# Notebook: a minibinder against the reductase NovJ

The target is NovJ, a bacterial short-chain reductase from the pathway that makes the antibiotic novobiocin; the chain used here may be one domain of it.

Target sequence: MAKGAVEGLALSLAAELSPHIRINVVAPSLTRTPLAAAITGNETLASGIASMHALQRLGTPEDIGALAAFLVSAEAGWITGQVIGVDGGRSTLRTKG

The binder is a minibinder of 89 residues with two helices and a small sheet.

Starting binder sequence: DDEDVFSVDEFANLFGNFDDFEFFEVEPIDVDALLAIIKRIIDDIEKNNAPYRPAKVRSKNQEFLLTVTRDDDGDYTVLIFLMDDDDDD

Co-folded model of the target and the binder:
């Protein structure tokens, strides 16, 4: 799986390049962007995919941007070597609905 | 605006506009390749006194986005964004 391989490389580099370089992975789910417009513009398909998320919606670029801005800030200085899903719970949570 | 601060809006725009990225093709993507890319980007940041650089990294089977940001203390943060298409797993 390509995502898992990149995650492993990122963790290895985070260890190797510490303490002067922090490295974190941001893993979004389907997000309403121009690149995804063929999918997100199809309301039936988008609604179906949204329901696969615990939080019942697709992501927005601002959802991803909020985490990224925090991770590069001084307030995140104790955070390195992490894979952080910004995905409405899609990757980690199973819901019955 | 001199773009010294990485904001929510700047990160949000990266996902909608890949034209601003420096592009790296490597094969294979491994620890040595990523290290070389990160070091080259840091060198570019330092030479140009830039606050950050976005990049796209691609090989035959995978693609991801990467940003390198320099903080006020001269340390760096690398973010790797997985190219997400969960419904296509």
């Amino acid at each position: 799986m390509a995502k898992g391989a990149v995650e492993g490389l990122a963790l290895s580099l985070a260890a190797e390049l510490s303490p002067h370089i922090r490295i974190n992975v941001v893993a979004p789910s389907l997000t309403r962007t121009p690149l995804a417009a063929a999918i997100t513009g199809n309301e039936t398909l988008a609604s179906g995919i949204a329901s696969m998320h615990a939080l019942q919606r697709l992501g927005t670029p601002e959802d991803i941007g909020a985490l990224a801005a925090f991770l590069v800030s001084a307030e995140a200085g104790w955070i390195t070597g992490q894979v952080i899903g910004v995905d409405g719970g899609r990757s980690t949570l199973r819901t019955k609905g | 605006d001199d773009e010294d601060v990485f904001s929510v809006d700047e990160f949000a725009n990266l996902f909608g506009n890949f034209d601003d990225f420096e592009f790296f093709e490597v094969e294979p993507i491994d620890v040595d390749a990523l290290l070389a890319i990160i070091k080259r980007i840091i060198d570019d940041i330092e030479k140009n006194n830039a606050p950050y650089r976005p990049a796209k990294v691609r090989s035959k089977n995978q693609e991801f986005l990467l940003t390198v940001t320099r903080d006020d203390d001269g340390d760096y943060t690398v973010l790797i964004f997985l190219m997400d298409d969960d419904d296509d797993d």

The site on the target is mostly greasy. One target helix offers Val6, Leu9, Leu13 and Leu17, a second offers Ile64, Ala68 and Val72, and an edge strand runs from Ile21 to Val26. Charged residues sit among these: Lys3, Glu7, Glu16, Arg22 and Glu62. The binder lays helix 1 near the second target helix and helix 2 near the first, while its strand 4 pairs with the target's edge strand through backbone hydrogen bonds.

Structures and outcomes alike are computed by prediction models, and no experiment has confirmed any of them. Each mutant is built on the current lead, the best design so far, and compared with it.

## 1. Ser7 to Thr, Gln62 to Arg

Both substitutions sit at the edge of the interface. In the starting binder, Ser7, in a loop, grazes target Ala69, and Gln62, on strand 3, brushes target Ala2 and Val6.

Predicted binding of the binder after Ser7 to Thr and Gln62 to Arg is on par with that of the current lead, which stays unchanged. Thr7 still only grazes Ala69, and Arg62 lightly meets Ala2 and Ala5. The likely reason is that neither new side chain finds a firm partner; the arginine's charge has no acidic residue among its contacts.

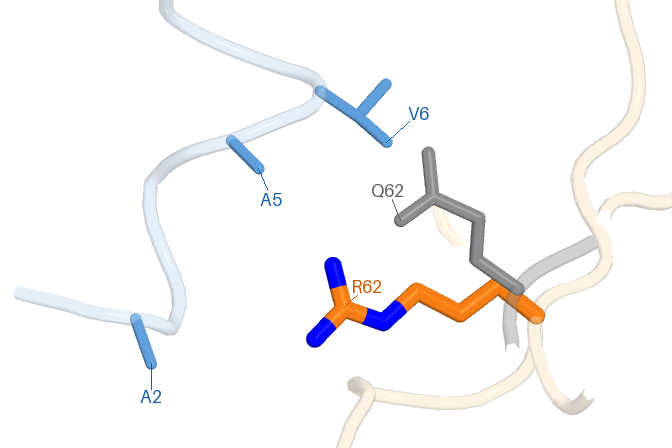
Close-up of Gln62 to Arg, with the old side chain in gray, the new one in orange and target residues Ala2, Ala5 and Val6 in blue. The close-ups each come from a single predicted structure, whose polar contacts are dashed; the discussion ignores those that don't recur across predictions.

## 2. Ile42 to Leu, Asp85 to Ala

Ile42, on helix 2, lies at the fringe and makes light contact with target Ile21. Asp85, in the loop after strand 4, has no lasting contact with the target.

Ile42 to Leu and Asp85 to Ala render the binder neither more nor less potent at binding the target, by prediction, and the lead is kept. Leu42 touches Ile21 as lightly as before, and Ala85 remains free of the target. Leucine and isoleucine are alike in size and greasiness, which probably explains why so little changes at position 42.

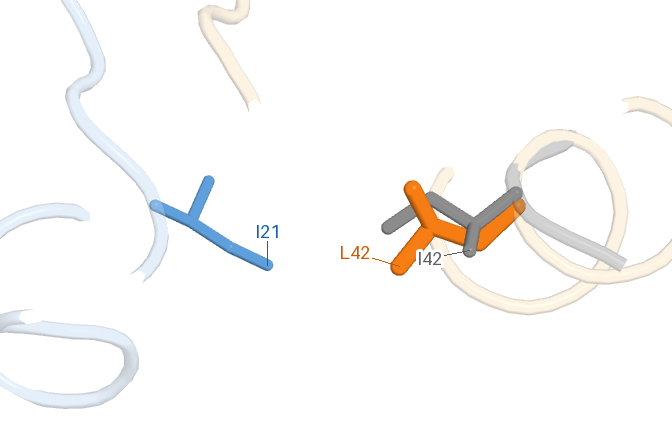
Close-up of Ile42 to Leu beside target residue Ile21.

## 3. Gly16 to Asp, Phe81 to Met

Gly16, on helix 1, only skims target Pro34. Phe81, on strand 4, is much more engaged, resting against target Val26, Ile64 and Ala68.

The Gly16 to Asp and Phe81 to Met substitutions are predicted to be neutral with respect to affinity for the target, so neither is carried forward. Asp16 now lies against Pro61, while Met81 keeps only light contact with Val26 and Ala68. Binder Leu79 picks up Asn24 and Val26, which may offset the weaker hold at position 81.

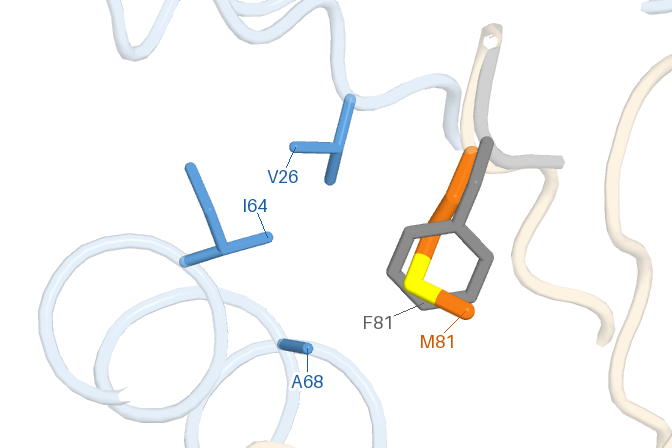
Close-up of Phe81 to Met, with target residues Val26, Ile64 and Ala68.

## 4. Asp30 to Gly, Asp86 to Phe

Asp30 lies in the loop before helix 2 and grazes target Leu9. Asp86, near the end of the chain, has no stable partner on the target.

With Gly30 and Phe86 installed, the binder is predicted to prove a superior binder, and both substitutions enter the current lead. The contacts do not explain the gain: Gly30 still only grazes Leu9, and Phe86 settles on nothing in particular. Removing two negative charges, one of them beside a greasy leucine, may help, but the pair was tested together and neither change can claim the credit.

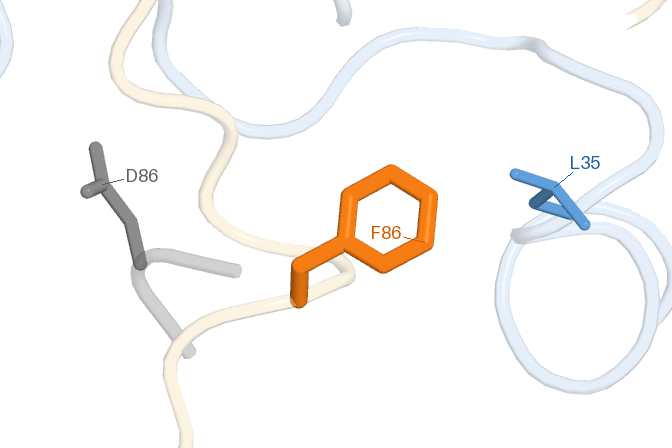
Close-up of Asp86 to Phe near target residue Leu35, with the old binder laid onto the new pose.

## 5. Ile80 to Met, Asp87 to Phe

Ile80, on strand 4, nestles against target Ala10 and Val25, while its backbone hydrogen-bonds with Asn24 and Val26. Asp87, in the tail, lightly touches Met1 and Lys3.

What is modeled in this case is Ile80 to Met with Asp87 to Phe, and the pair appears to leave binding to the target unaffected. The lead stands. Met80 keeps Ala10 and both backbone partners but gives up Val25; Phe87 shifts to a faint touch on Ile49. Methionine is also greasy, and the backbone pairing survives, so the strand probably tolerates the swap.

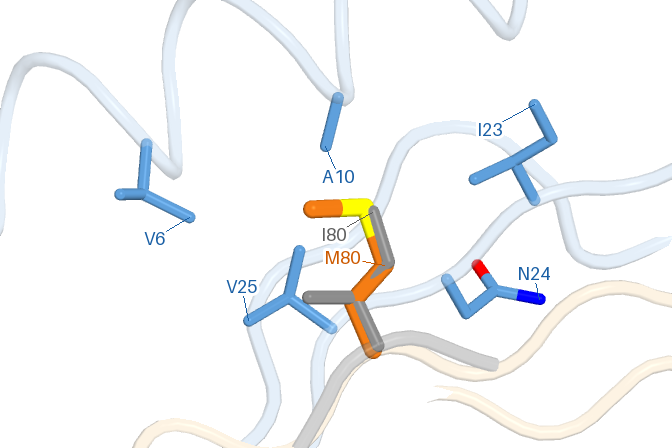
Close-up of Ile80 to Met among target residues Val6, Ala10, Ile23, Asn24 and Val25.

## 6. Asp75 to Asn, Thr77 to Asp

These two positions share strand 4. Asp75 rests against target His20; Thr77 hydrogen-bonds to Arg22 and also lies along Arg22 and Val72.

Predicted binding of the binder after Asp75 to Asn and Thr77 to Asp is on par with that of the current lead, and nothing is carried forward. Asn75 keeps its place against His20. Asp77 trades the hydrogen bond for a salt bridge with Arg22 and still meets Val72. One polar link to the arginine replaces another, a plausible reason for the balance.

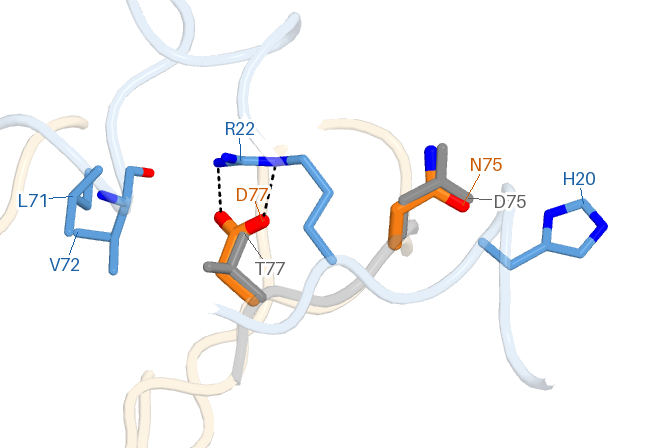
Close-up of Thr77 to Asp and Asp75 to Asn, with target residues His20, Arg22, Leu71 and Val72.

## 7. Val8 to Ala, Asp84 to Glu

Val8, on helix 1, presses against target Gly65 and Ala66. Asp84, in the loop after strand 4, lightly touches Lys3, Pro28, Ser29 and Leu30.

Val8 to Ala and Asp84 to Glu render the binder neither more nor less potent at binding the target, according to the model, and the lead is unchanged. Ala8 is reduced to faint contact with Gly65, Ala66 and Ala69. Glu84, longer but equally negative, forms a salt bridge with Lys3 and leans on Ser29. A loss at one site may be cancelling a gain at the other, though the pair cannot show this.

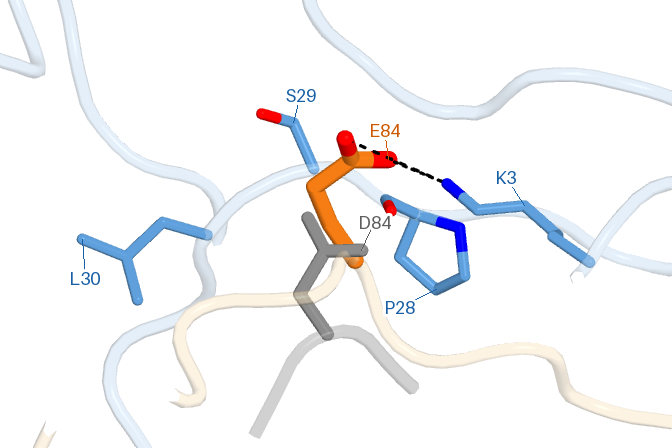
Close-up of Asp84 to Glu, with target residues Lys3, Pro28, Ser29 and Leu30.

## 8. Asp75 to Tyr, Met83 to Leu

Asp75 again faces target His20. Met83, in the loop that follows strand 4, sits against target Pro28.

The Asp75 to Tyr and Met83 to Leu substitutions are predicted to be neutral with respect to affinity for the target, and the lead keeps its original residues. Tyr75 still lies against His20, an aromatic ring now beside the histidine, whereas Leu83 loses its hold on Pro28. The shorter leucine probably reaches less far, at no visible overall cost.

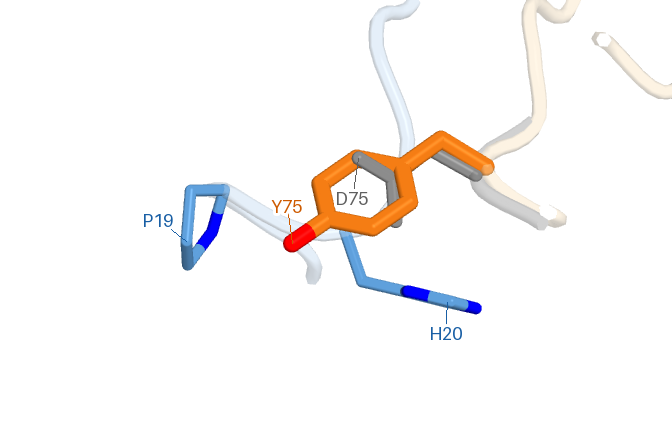
Close-up of Asp75 to Tyr, with target residues Pro19 and His20.

## 9. Ala12 to Leu, Gln62 to Gly

Ala12, on helix 1, fits against target Pro61 and Glu62. Gln62, on strand 3, touches target Ala2.

With Leu12 and Gly62 installed, the binder is expected to prove an equivalent binder, and neither residue is kept. Leu12 stays on Pro61 but no longer on Glu62, and Gly62, with no side chain, lets go of Ala2. Nearby, binder Phe11 gives up Ala69 and Val72 for Ile64, while Phe6 gains Val72. The larger leucine probably nudges its neighbors, with greasy contacts exchanged rather than added.

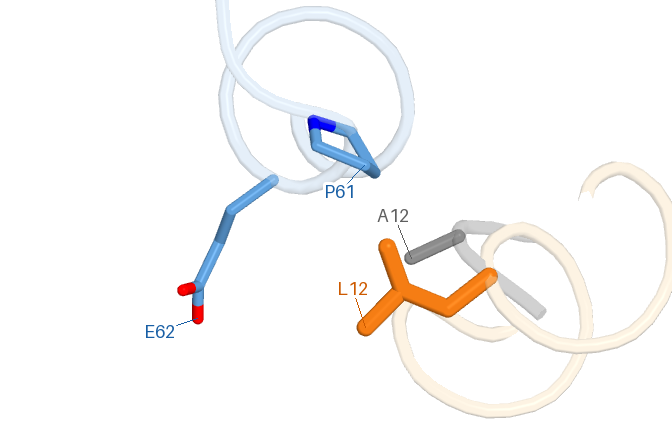
Close-up of Ala12 to Leu, with target residues Pro61 and Glu62.

## 10. Ala12 to Val, Phe81 to Leu

Ala12 occupies the same spot against target Pro61 and Glu62. Phe81 reaches target Val26, Ile64 and Ala68.

What is modeled in this case is Ala12 to Val with Phe81 to Leu, and the pair appears to leave binding to the target unaffected; the lead is retained. Val12 holds both old partners. Leu81 keeps Val26, swaps the other two for Pro28, and remains a greasy side chain on a greasy patch, which may be why the change is tolerated.

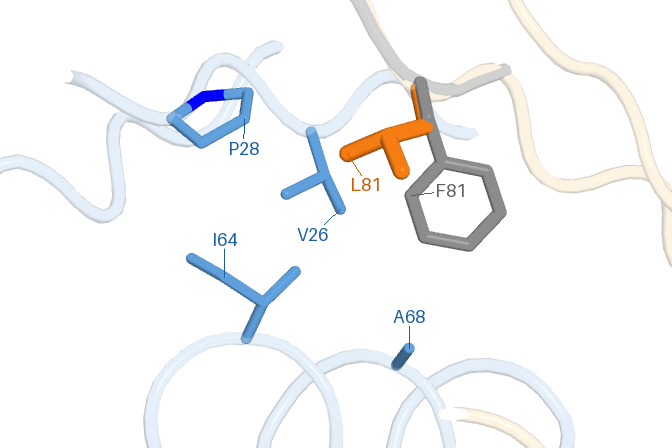
Close-up of Phe81 to Leu, with target residues Val26, Pro28, Ile64 and Ala68.

## 11. Thr77 to Ile, Val78 to Trp

Thr77 hydrogen-bonds to target Arg22 and lies along Arg22 and Val72. Its neighbor Val78 sits on Ile23 and pairs through its backbone with Arg22 and Asn24.

Predicted binding of the binder after Thr77 to Ile and Val78 to Trp is worse than that of the current lead, so both are dropped. Trp78 spreads over Leu17, Ile21 and Ile23 with its backbone pairing intact, yet this wider contact does not pay. Ile77 cannot hydrogen-bond to Arg22 through its side chain; that loss, the bulk of tryptophan, or both may be to blame.

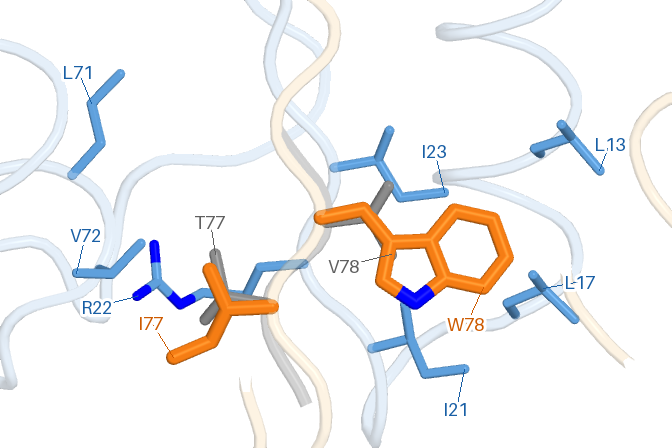
Close-up of Val78 to Trp and Thr77 to Ile, with target residues Leu13, Leu17, Ile21, Arg22, Ile23, Leu71 and Val72.

## 12. Asp1 to Glu, Phe11 to Met

Asp1, at the start of the chain, is clear of the target. Phe11, on helix 1, covers target Gly65, Ala68, Ala69 and Val72.

Asp1 to Glu and Phe11 to Met render the binder neither more nor less potent at binding the target, by prediction, and the lead continues as before. Glu1 is still clear of the target. Met11 keeps Gly65, Ala68 and Ala69, losing only Val72. A long, greasy methionine seems able to cover most of what the phenylalanine covered.

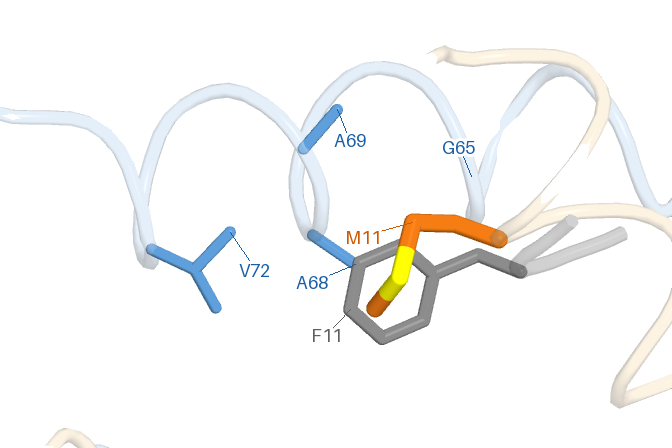
Close-up of Phe11 to Met, with target residues Gly65, Ala68, Ala69 and Val72.

## 13. Leu34 to Arg, Asp75 to Gln

Leu34, on helix 2, lies against target Leu13 in the greasy part of the site. Asp75, on strand 4, rests on His20.

The Leu34 to Arg and Asp75 to Gln substitutions are predicted to reduce affinity for the target by a large margin, and both are rejected. Arg34 lies against Leu9 instead of Leu13, Gln75 merely skims His20, and binder Val31 loses Leu13. A positive charge placed among leucines is the likelier cause, since other residues at position 75 came without a predicted loss, but the pair does not isolate it.

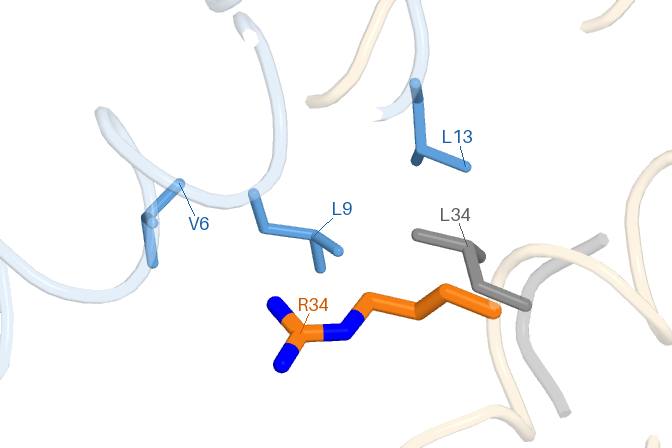
Close-up of Leu34 to Arg, with target residues Val6, Leu9 and Leu13.

## 14. Gly16 to Arg, Leu79 to Ala

Gly16, on helix 1, barely reaches target Pro34. Leu79, on strand 4, rests on target Ala68, Leu71 and Val72.

With Arg16 and Ala79 installed, the binder is predicted to prove a superior binder, and both join the current lead beside Gly30 and Phe86. Arg16 lies against Pro61 and forms a salt bridge with Glu62, while Ala79 retains only a faint touch on Asn24. The new opposite-charge pairing is a likely source of the gain, given that greasy contact is lost at position 79, but the two were not separated.

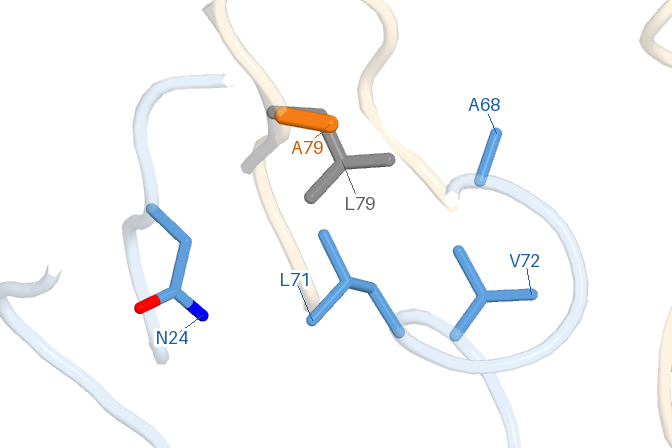
Close-up of Leu79 to Ala, with target residues Asn24, Ala68, Leu71 and Val72.

## 15. Val31 to His, Asp75 to Asn

Val31, on helix 2, fits against target Leu9 and Leu13. In this lead, Asp75 both hydrogen-bonds to His20 and lies against it.

What is modeled in this case is Val31 to His with Asp75 to Asn, and the pair appears to impair binding to the target; the lead stays put. His31 keeps Leu13, loses Leu9 and gains a hydrogen bond to Glu16. Asn75 preserves both of its contacts. A polar ring probably suits this leucine patch less well than valine, even with the new hydrogen bond.

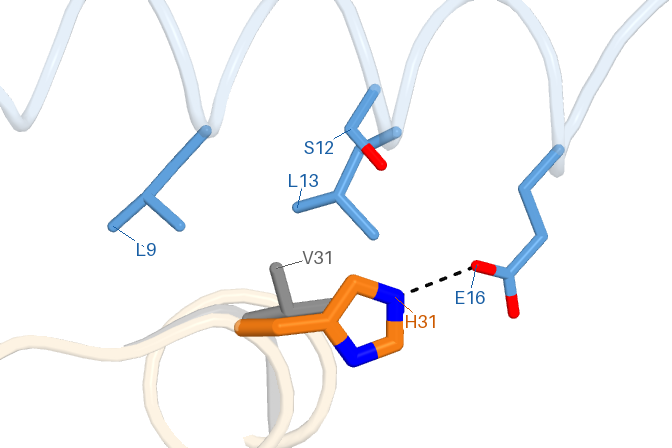
Close-up of Val31 to His, with target residues Leu9, Ser12, Leu13 and Glu16.

## 16. Phe15 to Leu, Asp89 to Gln

Phe15, on helix 1, lies against target Ile64. Asp89, the last residue, makes no stable contact.

Predicted binding of the binder after Phe15 to Leu and Asp89 to Gln is worse than that of the current lead, and neither is adopted. Leu15 meets Pro61 as well as Ile64, and Gln89 stays unattached. Elsewhere, Phe18 loses Thr33, Ile80 loses Ala10, and Asp75 loses its hydrogen bond to His20. The smaller, non-aromatic leucine may support the surroundings less well, though its own contacts do not show why.

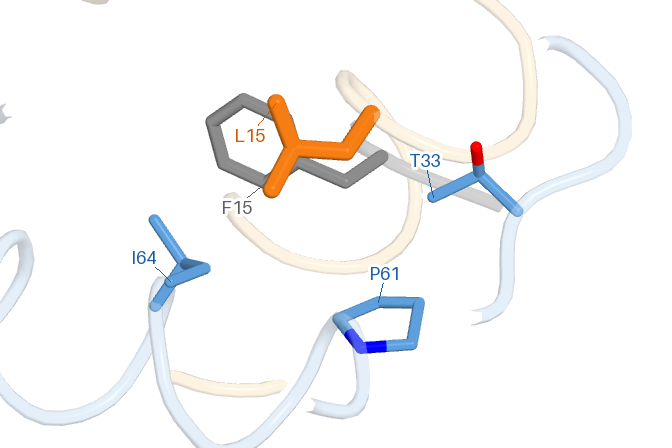
Close-up of Phe15 to Leu, with target residues Thr33, Pro61 and Ile64.

## 17. Tyr76 to Phe, Leu82 to Ser

Tyr76, on strand 4, lies on target Ile21 and pairs through its backbone with His20 and Arg22. Leu82, just beyond the strand, covers Lys3, Val6, Glu7 and Val25, with a backbone hydrogen bond to Val26.

Tyr76 to Phe and Leu82 to Ser render the binder less potent at binding the target, by prediction, and the lead is kept. Phe76 still lies on Ile21 but loses the backbone link to His20. Ser82 holds the link to Val26 yet touches only Lys3 and Ala27. Small, polar serine probably fills the greasy spot poorly, although the share of each change is unknown.

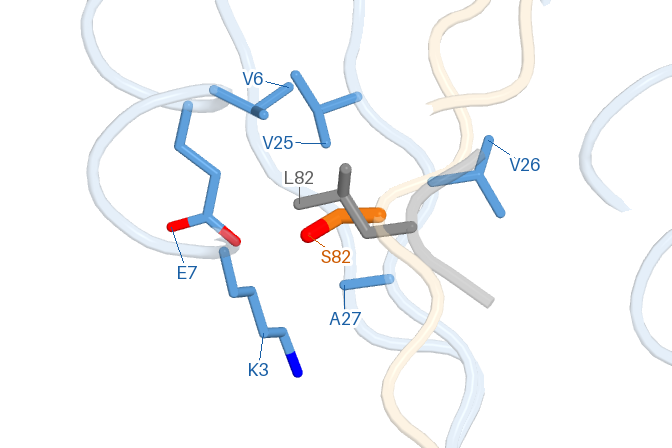
Close-up of Leu82 to Ser, with target residues Lys3, Val6, Glu7, Val25, Val26 and Ala27.

## 18. Val31 to His, Thr77 to Asp

Val31 again lies against target Leu9 and Leu13, and Thr77 again hydrogen-bonds to Arg22 while lying along Arg22 and Val72.

The Val31 to His and Thr77 to Asp substitutions are predicted to reduce affinity for the target, and both are set aside. His31 repeats its earlier pattern, losing Leu9 and bonding to Glu16, while Asp77 forms a salt bridge with Arg22. Histidine is the likelier culprit: it accompanies a predicted loss with either partner, whereas Asp77 alongside Asn75 had shown none.

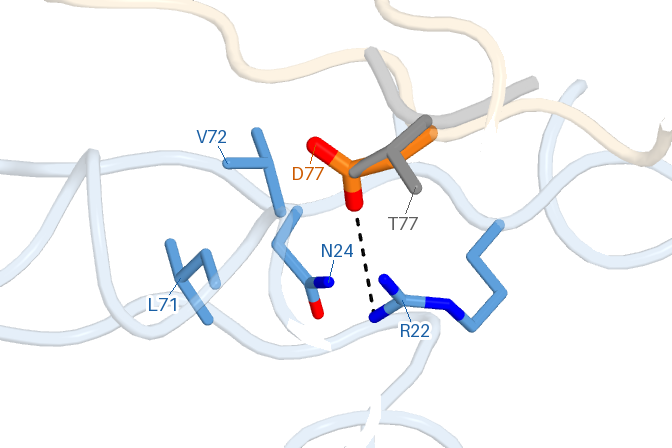
Close-up of Thr77 to Asp, with target residues Arg22, Asn24, Leu71 and Val72.

## The final design

The best design is the lead from mutant 14. It differs from the starting binder by Gly16 to Arg, Asp30 to Gly, Leu79 to Ala and Asp86 to Phe, and it is predicted to bind better than that start.

Final binder sequence: DDEDVFSVDEFANLFRNFDDFEFFEVEPIGVDALLAIIKRIIDDIEKNNAPYRPAKVRSKNQEFLLTVTRDDDGDYTVAIFLMDDFDDD

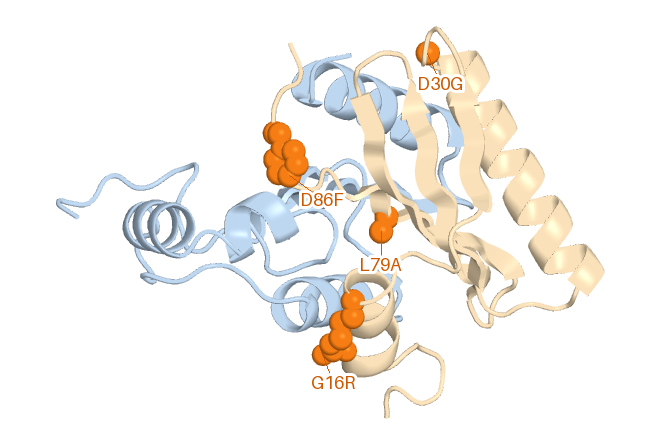
The whole final complex, with the target in pale blue, the binder in pale orange and the side chains that differ from the start as orange spheres.

## What this target wants from a binder

The predictions favor greasy side chains on helix 2 facing target Leu9, Leu13 and Leu17. Val31 and Leu34 belong there: histidine at 31 goes with a loss in both of its pairings, and arginine at 34 with the largest loss, though always beside a second change. Leu82 likewise seems to suit the patch around Val6 and Val25 better than serine.

On helix 1, the predictions favor a positive side chain at position 16, within reach of Glu62. Aspartate there brought no gain. Phe15 is best kept, with the caution that its replacement was tested only in a pair. Positions 8, 11 and 12 tolerate other greasy residues within the pairs tried.

On strand 4, backbone pairing with the target's edge strand is the constant feature. A side chain at 77 that can engage Arg22 looks sensible, and tryptophan at 78 is best avoided, though the evidence for both comes from shared mutants. Positions 80 and 81 accept other greasy residues, and position 75 accepts several kinds facing His20. Alanine at 79 is compatible with a gain but not proven to cause one.

Gly30 and Phe86 are worth keeping together, since their joint benefit is predicted but unexplained. Above all, avoid placing charge or strong polarity against the leucine patch, and place charge where the target offers its opposite.